Interviewer: The target is a PE domain-containing protein from Mycobacterium, and the starting design is a 77-residue minibinder.

Target sequence: MPPDLKVDIEWLRKDAKLWTDSATALAGFANTAAASKINSPFGSPAVGEMSYDPYTLIQDFLDAYNKFCDAVHDRAKVGETSMNGMGATLVAVANSFAATDIPR

Starting binder sequence: SLVLTEKELEALARKLLKTHRESGSFGFDKPLMHETLEAFIKLVQYFLGDSKKTRAMVKAYKKTGDPIKALEAFLNA

A model of the two together, with the target as the first chain:
């Protein structure tokens, strides 16, 4: 195997690992986002109790925050899948080059 | 009855700040960051009124349009 082809294969495998390591970091971030949601056991206030009661303000915040956490989780999972796909492609190219060694 | 203290609002702000900073690294959806901050501002205005922390957060958000800078101003005030 020519030395420049061997170096290219090694760089492809190194790059593939960087992509899959990044995918692992995104998976961890997705799990953190899902775990960061805040469950609210608050009951709804009685109808006509207050226009600006603290239950409504807290529930509106929790709804926005939890929607944000869900969006972060969902985007991170898509990124994980895409980065693992890139990593798998680079591994396949590296293996193809290794399997088609040029005779010396 | 539910009452949020300054200390509890600071804890929420730190959680928001961490989540927003980490999300920015991945090109996260900025409209949801703004929606969450705007809901947080209403919460702070109700429980802390026209406090130093409330004014600092609102001023920073109006000046920069950046939820992260608004949360930093809230915590540092």
């Amino acid at each position: 195997m020519p030395p420049d082809l061997k170096v290219d294969i090694e760089w492809l495998r190194k790059d593939a690992k960087l992509w899959t390591d990044s995918a692992t970091a995104l998976a961890g971030f997705a799990n953190t986002a899902a775990a960061s949601k805040i469950n609210s056991p608050f009951g709804s206030p009685a109808v006509g109790e207050m226009s600006y009661d603290p239950y409504t303000l807290i529930q509106d915040f929790l709804d926005a925050y939890n929607k944000f956490c869900d969006a972060v989780h969902d985007r991170a999972k898509v990124g994980e899948t895409s980065m693992n796909g890139m990593g798998a492609t680079l591994v396949a190219v590296a293996n193809s080059f290794a399997a088609t060694d040029i005779p010396r | 009855s539910l009452v949020l203290t300054e200390k509890e609002l600071e804890a929420l702000a730190r959680k928001l700040l961490k989540t927003h900073r980490e999300s920015g690294s991945f090109g996260f959806d900025k409209p949801l960051m703004h929606e969450t901050l705007e809901a947080f501002i209403k919460l702070v205005q109700y429980f802390l009124g026209d406090s130093k922390k409330t004014r600092a957060m609102v001023k920073a958000y109006k000046k920069t349009g950046d939820p992260i800078k608004a949360l930093e101003a809230f915590l540092n005030a």

How does the binder sit?

Designer: Two of its helices lie against a mostly helical, hydrophobic surface. From helix 1, binder L12 and L16 meet target F61, while binder T19 and H20 meet target F68. Helix 2 runs from target F68 past A64 and F61 to P54, and the binder's N-terminal loop touches target F42 and I58. Every structure and outcome here is a computed prediction, not a laboratory measurement.

Interviewer: The first mutant combines M33Q and F47D in helix 2. Binder M33 rests on target F68, and binder F47 on target P54 and I58. Is the pair favourable for binding?

Designer: No, it is predicted to be highly unfavourable, so the starting design remains our baseline. The mutant has no reliable placement on the target. Polar groups probably suit these hydrophobic patches poorly, though neither replacement can be blamed individually.

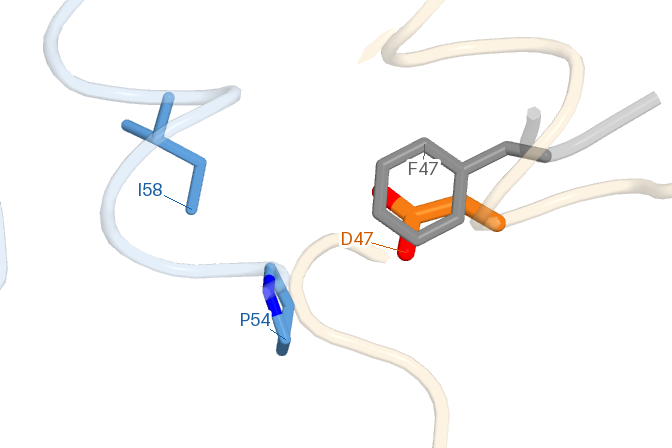
F47D beside target P54 and I58, with the old side chain gray, the new one orange and target residues blue. Only one of the repeated predictions is pictured each time, with dashes for its possible hydrogen bonds; the description keeps to bonds found in a majority of the models.

Interviewer: Binder S23, in helix 1, touches target V72. Would S23L compromise the hold?

Designer: Unlikely; the predicted hold tightens, and S23L enters the baseline. Leucine keeps target V72 and also reaches T32, A33 and F68, while binder D29 picks up target A71. The larger nonpolar side chain probably fills space that serine leaves open.

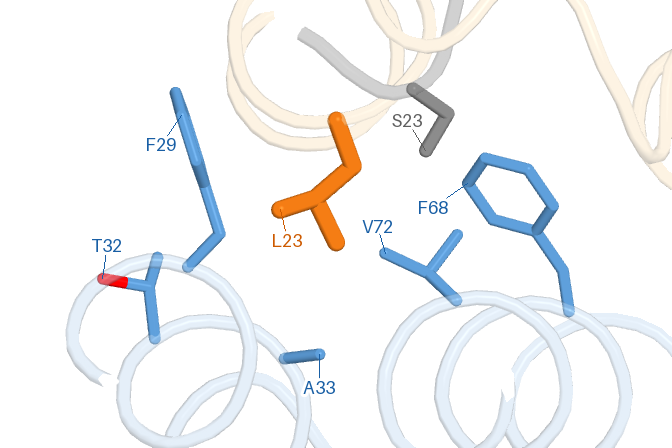
S23L among target F29, T32, A33, F68 and V72.

Interviewer: Binder Y46, in helix 2, lies against target P54 and L57. Which way does affinity move with Y46W?

Designer: Predicted affinity stays about where it is, and we keep tyrosine. Tryptophan retains those partners and adds target D53, but the smaller ring seems to cover the useful surface already.

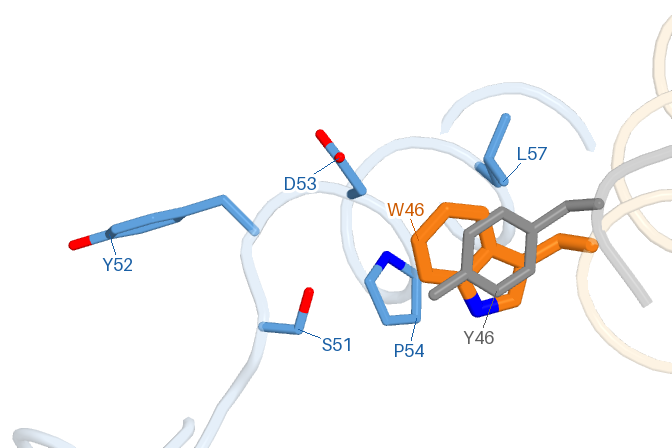
Y46W with target S51, Y52, D53, P54 and L57.

Interviewer: Now T19L with A39E. Binder T19, in helix 1, touches target Y65 and F68 and hydrogen-bonds to that tyrosine. Binder A39, in helix 2, meets target F61. True or false: mutant and baseline bind about equally?

Designer: False; the mutant is predicted to bind far worse and is dropped. Leucine keeps both aromatic neighbours but loses the hydrogen bond, and glutamate, still against target F61, sits near the negative target D60. Binder K15, L16 and L23 also lose touch with target I38, F61 and T32, respectively. The missing bond, charge repulsion or both could be responsible.

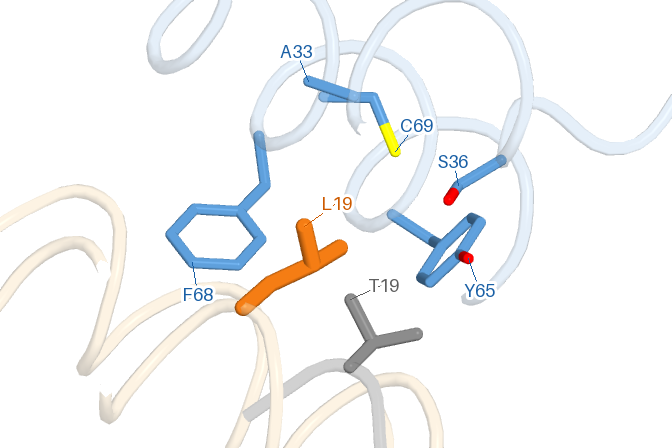
T19L with target A33, S36, Y65, F68 and C69.

Interviewer: In this baseline, binder F28, in the loop between the helices, leans on target R75. Your verdict on F28E: tighter, looser or the same?

Designer: About the same in the prediction, so phenylalanine stays. Glutamate only grazes target R75. Opposite charges might attract, but no salt bridge is evident.

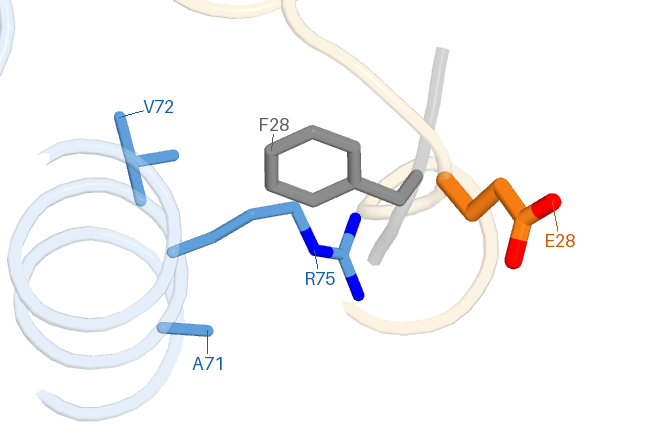
F28E near target A71, V72 and R75.

Interviewer: Is the interaction likely to be reinforced by F28H, which swaps that same ring beside target R75 for histidine?

Designer: No, it is predicted to be left much as it is, and the baseline stands. Histidine finds no lasting partner. Binder E35 gains target A64 and binder T36 bonds to the backbone of target Y65, while binder D29 loses target A71. Both mutants suggest that position 28 contributes little.

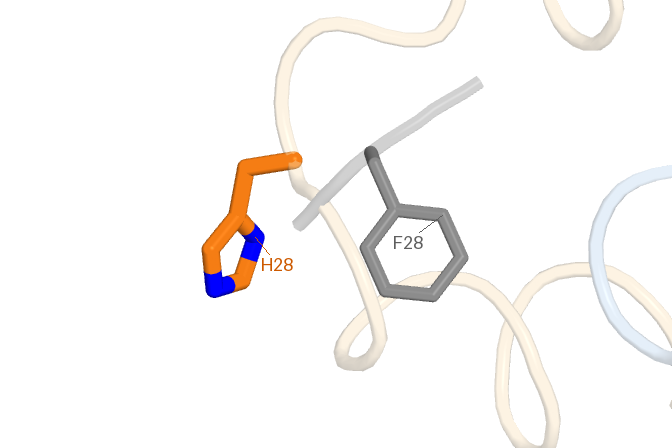
F28H, with the old binder laid onto the new pose and no target residue close enough to draw.

Interviewer: Back to binder F47, on target P54 and I58. Is F47Y a favourable change?

Designer: It is neutral for predicted binding and isn't kept. Tyrosine only brushes those residues, so close packing at this end of helix 2 may be dispensable.

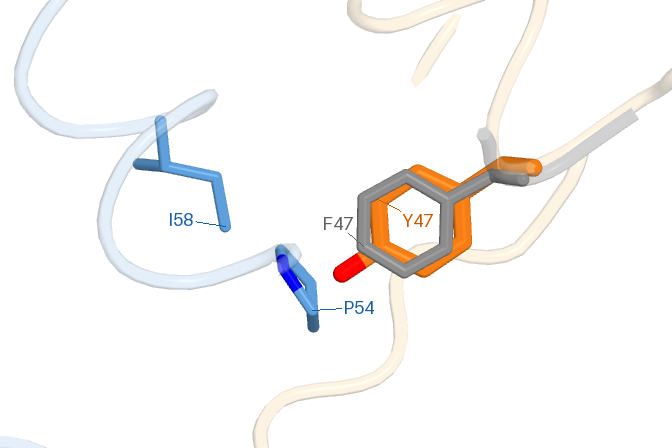
F47Y beside target P54 and I58.

Interviewer: Take L23A with T36M. Binder L23 contacts target T32, A33, F68 and V72. Binder T36, in helix 2, sits against target F61, A64 and Y65, hydrogen-bonding to the alanine's backbone. Would the pair compromise the hold?

Designer: Yes, severely, according to the prediction, so neither is adopted. No trustworthy bound arrangement emerges. Alanine may give up leucine's packing, while methionine lacks threonine's hydroxyl and may crowd its site. Their effects can't be separated here.

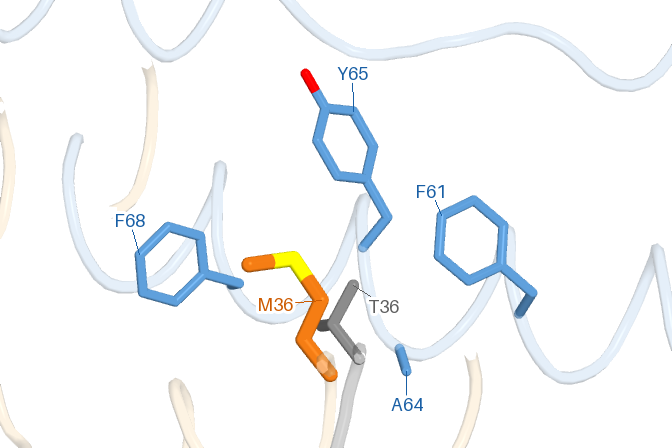
T36M among target F61, A64, Y65 and F68.

Interviewer: In helix 1, binder K15 touches target I38, and binder L23 still meets target T32, A33, F68 and V72. Where does affinity go with K15Q plus L23I?

Designer: Downward, as modelled, so the baseline holds. Glutamine hydrogen-bonds to target Y65, and isoleucine keeps all of leucine's partners. These contacts don't explain the decline, and either replacement could cause it.

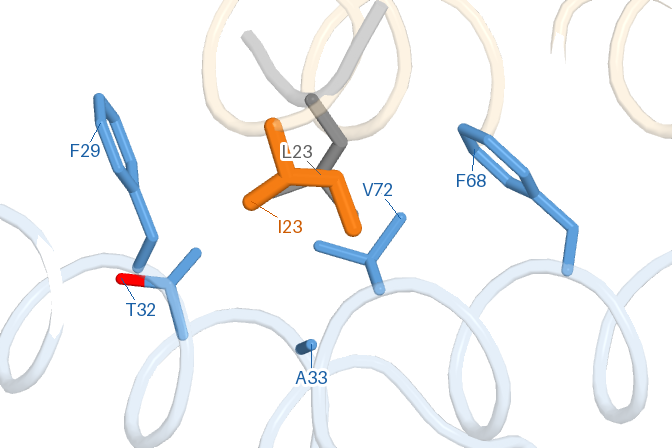
L23I among target F29, T32, A33, F68 and V72.

Interviewer: Binder H20, in helix 1, makes only glancing contact with target F68 in this baseline. I claim the H20F mutant binds about as well as the baseline. True or false?

Designer: False; it is predicted to bind better, and H20F joins S23L in the baseline. Phenylalanine settles against target F68. Binder E35 also gains target A64, and binder T36 adds a hydrogen bond to the backbone of target Y65. A larger, less polar ring probably makes a better partner for the target's phenylalanine.

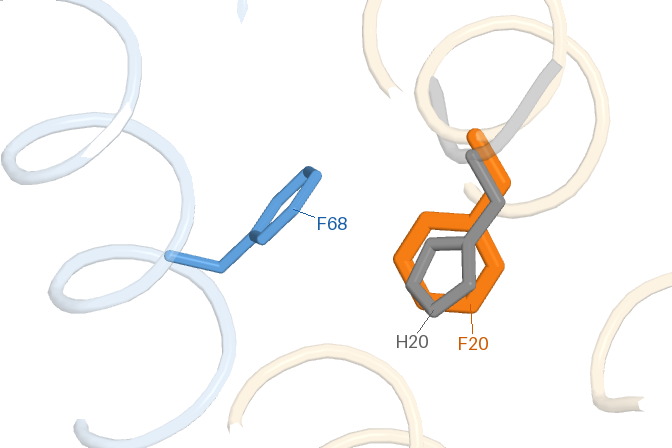
H20F beside target F68.

Interviewer: Binder K15 now touches target I38 and hydrogen-bonds to the backbone of target S36. Tighter, looser or the same with K15L?

Designer: Looser, by prediction, so lysine stays. Leucine preserves the contact with target I38, but its side chain cannot donate a hydrogen bond. Lysine may fit because it combines a long nonpolar stem with a charged tip.

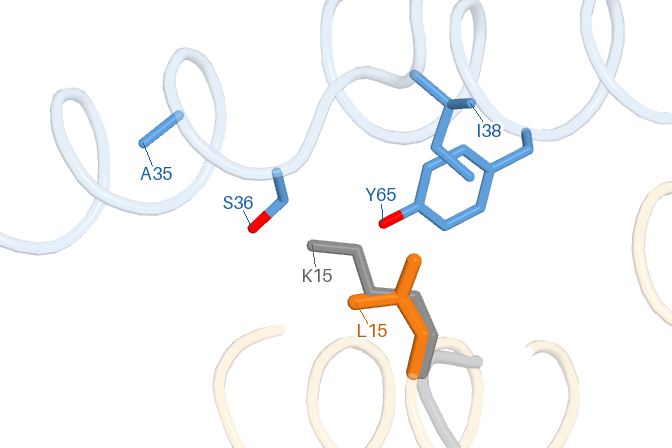
K15L with target A35, S36, I38 and Y65.

Interviewer: Binder E35, in helix 2, rests on target A64. Is E35Y likely to reinforce the interaction?

Designer: No, computed binding is about unchanged, and we retain glutamate. Tyrosine meets the same alanine and nothing new, so its ring apparently finds little extra surface to cover.

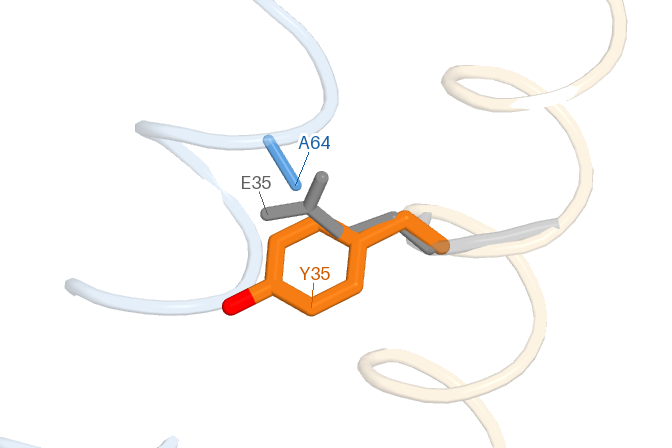
E35Y beside target A64.

Interviewer: Consider L16T with D29G. Binder L16, in helix 1, contacts target F61 and Y65, and binder D29, in the loop, contacts target F68 and A71. Is this favourable?

Designer: Yes, the prediction is favourable, and both enter the baseline. Threonine keeps leucine's partners, while glycine only skims target F68. Binder T19 gains target S36 and binder F26 gains target R75, although binder F28 loses target V72. A smaller side chain or a more flexible loop may let helix 1 settle differently, but neither replacement can take the credit alone.

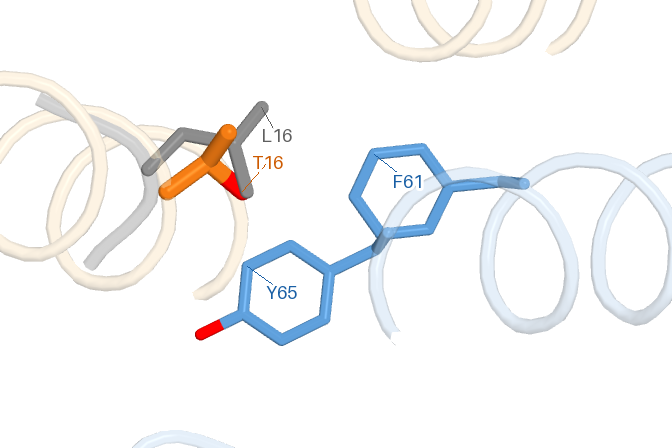
L16T beside target F61 and Y65.

Interviewer: In helix 2, binder K42 hardly reaches target L57, while binder L43 lies on target L57 and I58. Would K42Y with L43I weaken the hold?

Designer: Unlikely; the modelled hold stays about the same, and neither is carried forward. Tyrosine remains at the fringe of target L57. Isoleucine keeps leucine's partners and adds target F61, and binder L4 gains target F42. Additional contacts evidently need not improve a design.

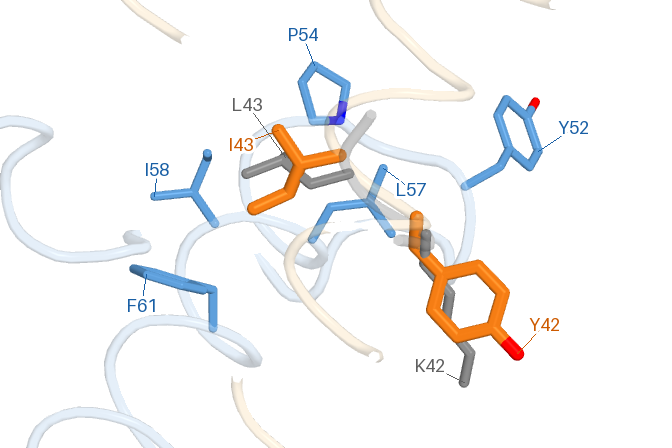
L43I and K42Y with target Y52, P54, L57, I58 and F61.

Interviewer: Binder K15 lies along target S36 and I38. Binder T36 meets target F61, A64 and Y65, bonding to the backbones of the latter pair. Which direction does affinity take with K15T and T36Y?

Designer: Steeply downward in the prediction, so we keep the baseline. The mutant cannot be placed with confidence. Tyrosine may be too bulky so near the target backbone, and threonine lacks lysine's reach. Either or both could matter.

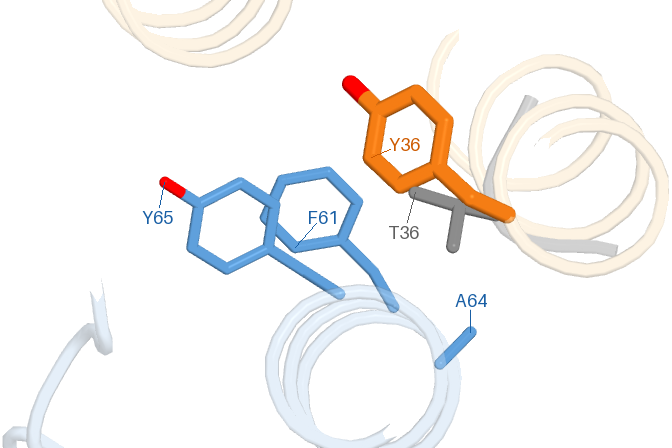
T36Y among target F61, A64 and Y65.

Interviewer: K42R changes just the binder lysine that grazes target L57. Mutant and baseline bind about equally: true or false?

Designer: True, as predicted, and lysine remains. Arginine also makes only slight contact with target L57, while binder L2 gains target Y55. Position 42 seems too peripheral to matter much, which also fits the tyrosine mutant.

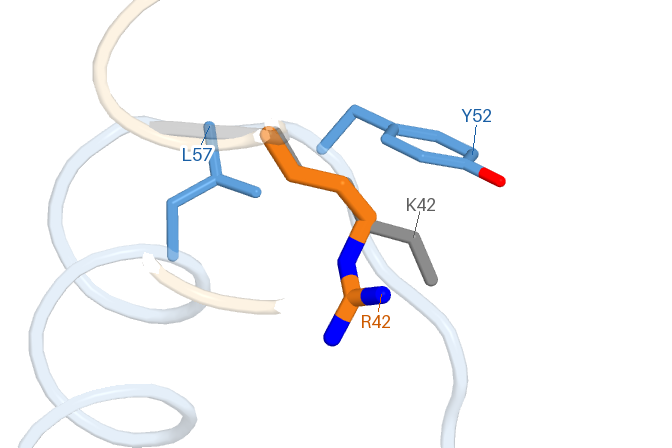
K42R near target Y52 and L57.

Interviewer: Binder S25, in helix 1, brushes target F29, and binder L43 rests on target L57 and I58. What is the verdict on S25L with L43V?

Designer: About the same expected binding, so neither is kept. The new leucine has no consistent target contact, and valine maintains target L57 and I58. Binder S1 hydrogen-bonds to target E49, and binder L2 meets target Y55 with packing and a backbone hydrogen bond. Meanwhile binder T16 loses target F61, and binder E22 loses target T32. These shifts may cancel, or simply matter little.

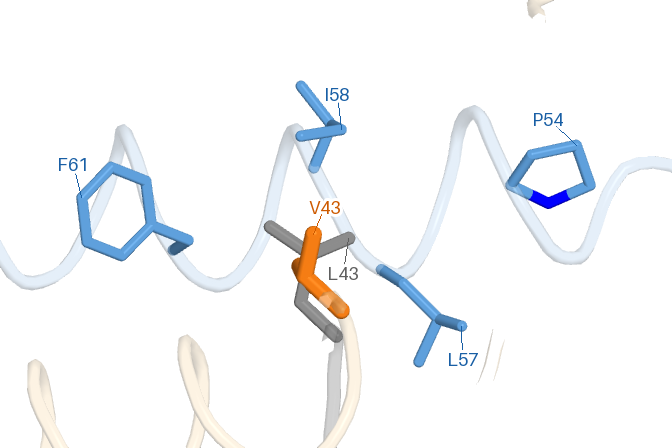
L43V with target P54, L57, I58 and F61.

Interviewer: Binder F20 sits against target F68. Would F20W reinforce the interaction?

Designer: No, predicted binding is left about as it is, and phenylalanine stays. Tryptophan also meets target F68, while binder T16 and E35 lose target F61 and A64, respectively. Either hydrophobic ring seems to serve, with no benefit from extra size.

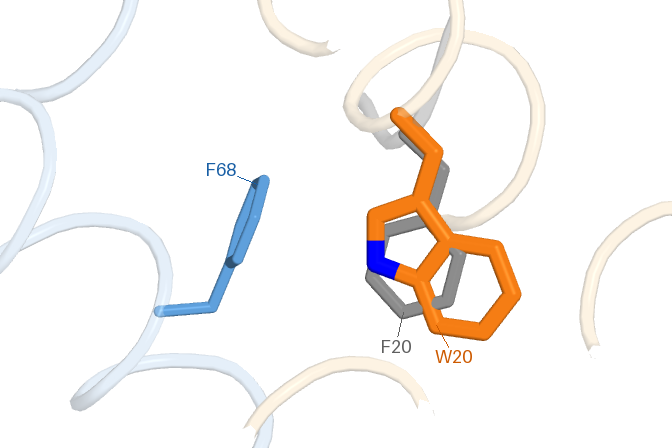
F20W beside target F68.

Interviewer: Which design is best overall?

Designer: The one carrying L16T, H20F, S23L and D29G. It is predicted to bind far better than the start, and its interface is modelled with confidence.

Final binder sequence: SLVLTEKELEALARKTLKTFRELGSFGFGKPLMHETLEAFIKLVQYFLGDSKKTRAMVKAYKKTGDPIKALEAFLNA

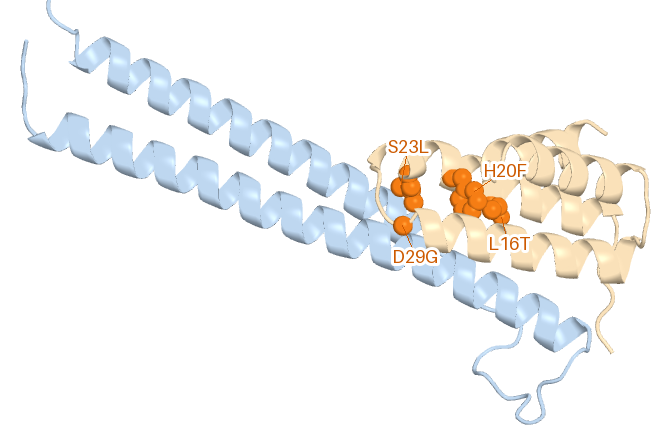
The whole final complex, with the target pale blue, the binder pale orange and side chains that differ from the start as orange spheres.

Interviewer: So what does this target want from a binder?

Designer: The predictions favour hydrophobic packing around target F68 and V72. The clearest evidence is for leucine at binder position 23 and phenylalanine at 20, where tryptophan does about as well. Threonine at 16 and glycine at 29 are favoured as a pair. Binder L12, A39 and F40 cover target F61, and binder F26 spreads over target L26, F29, V72, R75 and A76, though no mutant isolates their contributions.

Some polar residues seem to belong too. Lysine is favoured over leucine at binder position 15, and binder T19 and T36 hydrogen-bond around target Y65. Binder positions 28, 35, 42, 43 and 46 tolerate the replacements discussed without gaining from them.

The predictions argue against bulk at binder position 36, an acid at 39 combined with losing the hydroxyl at 19, and polar replacements at 33 and 47 together. Each of those warnings comes from paired replacements, so the individual causes remain inferences.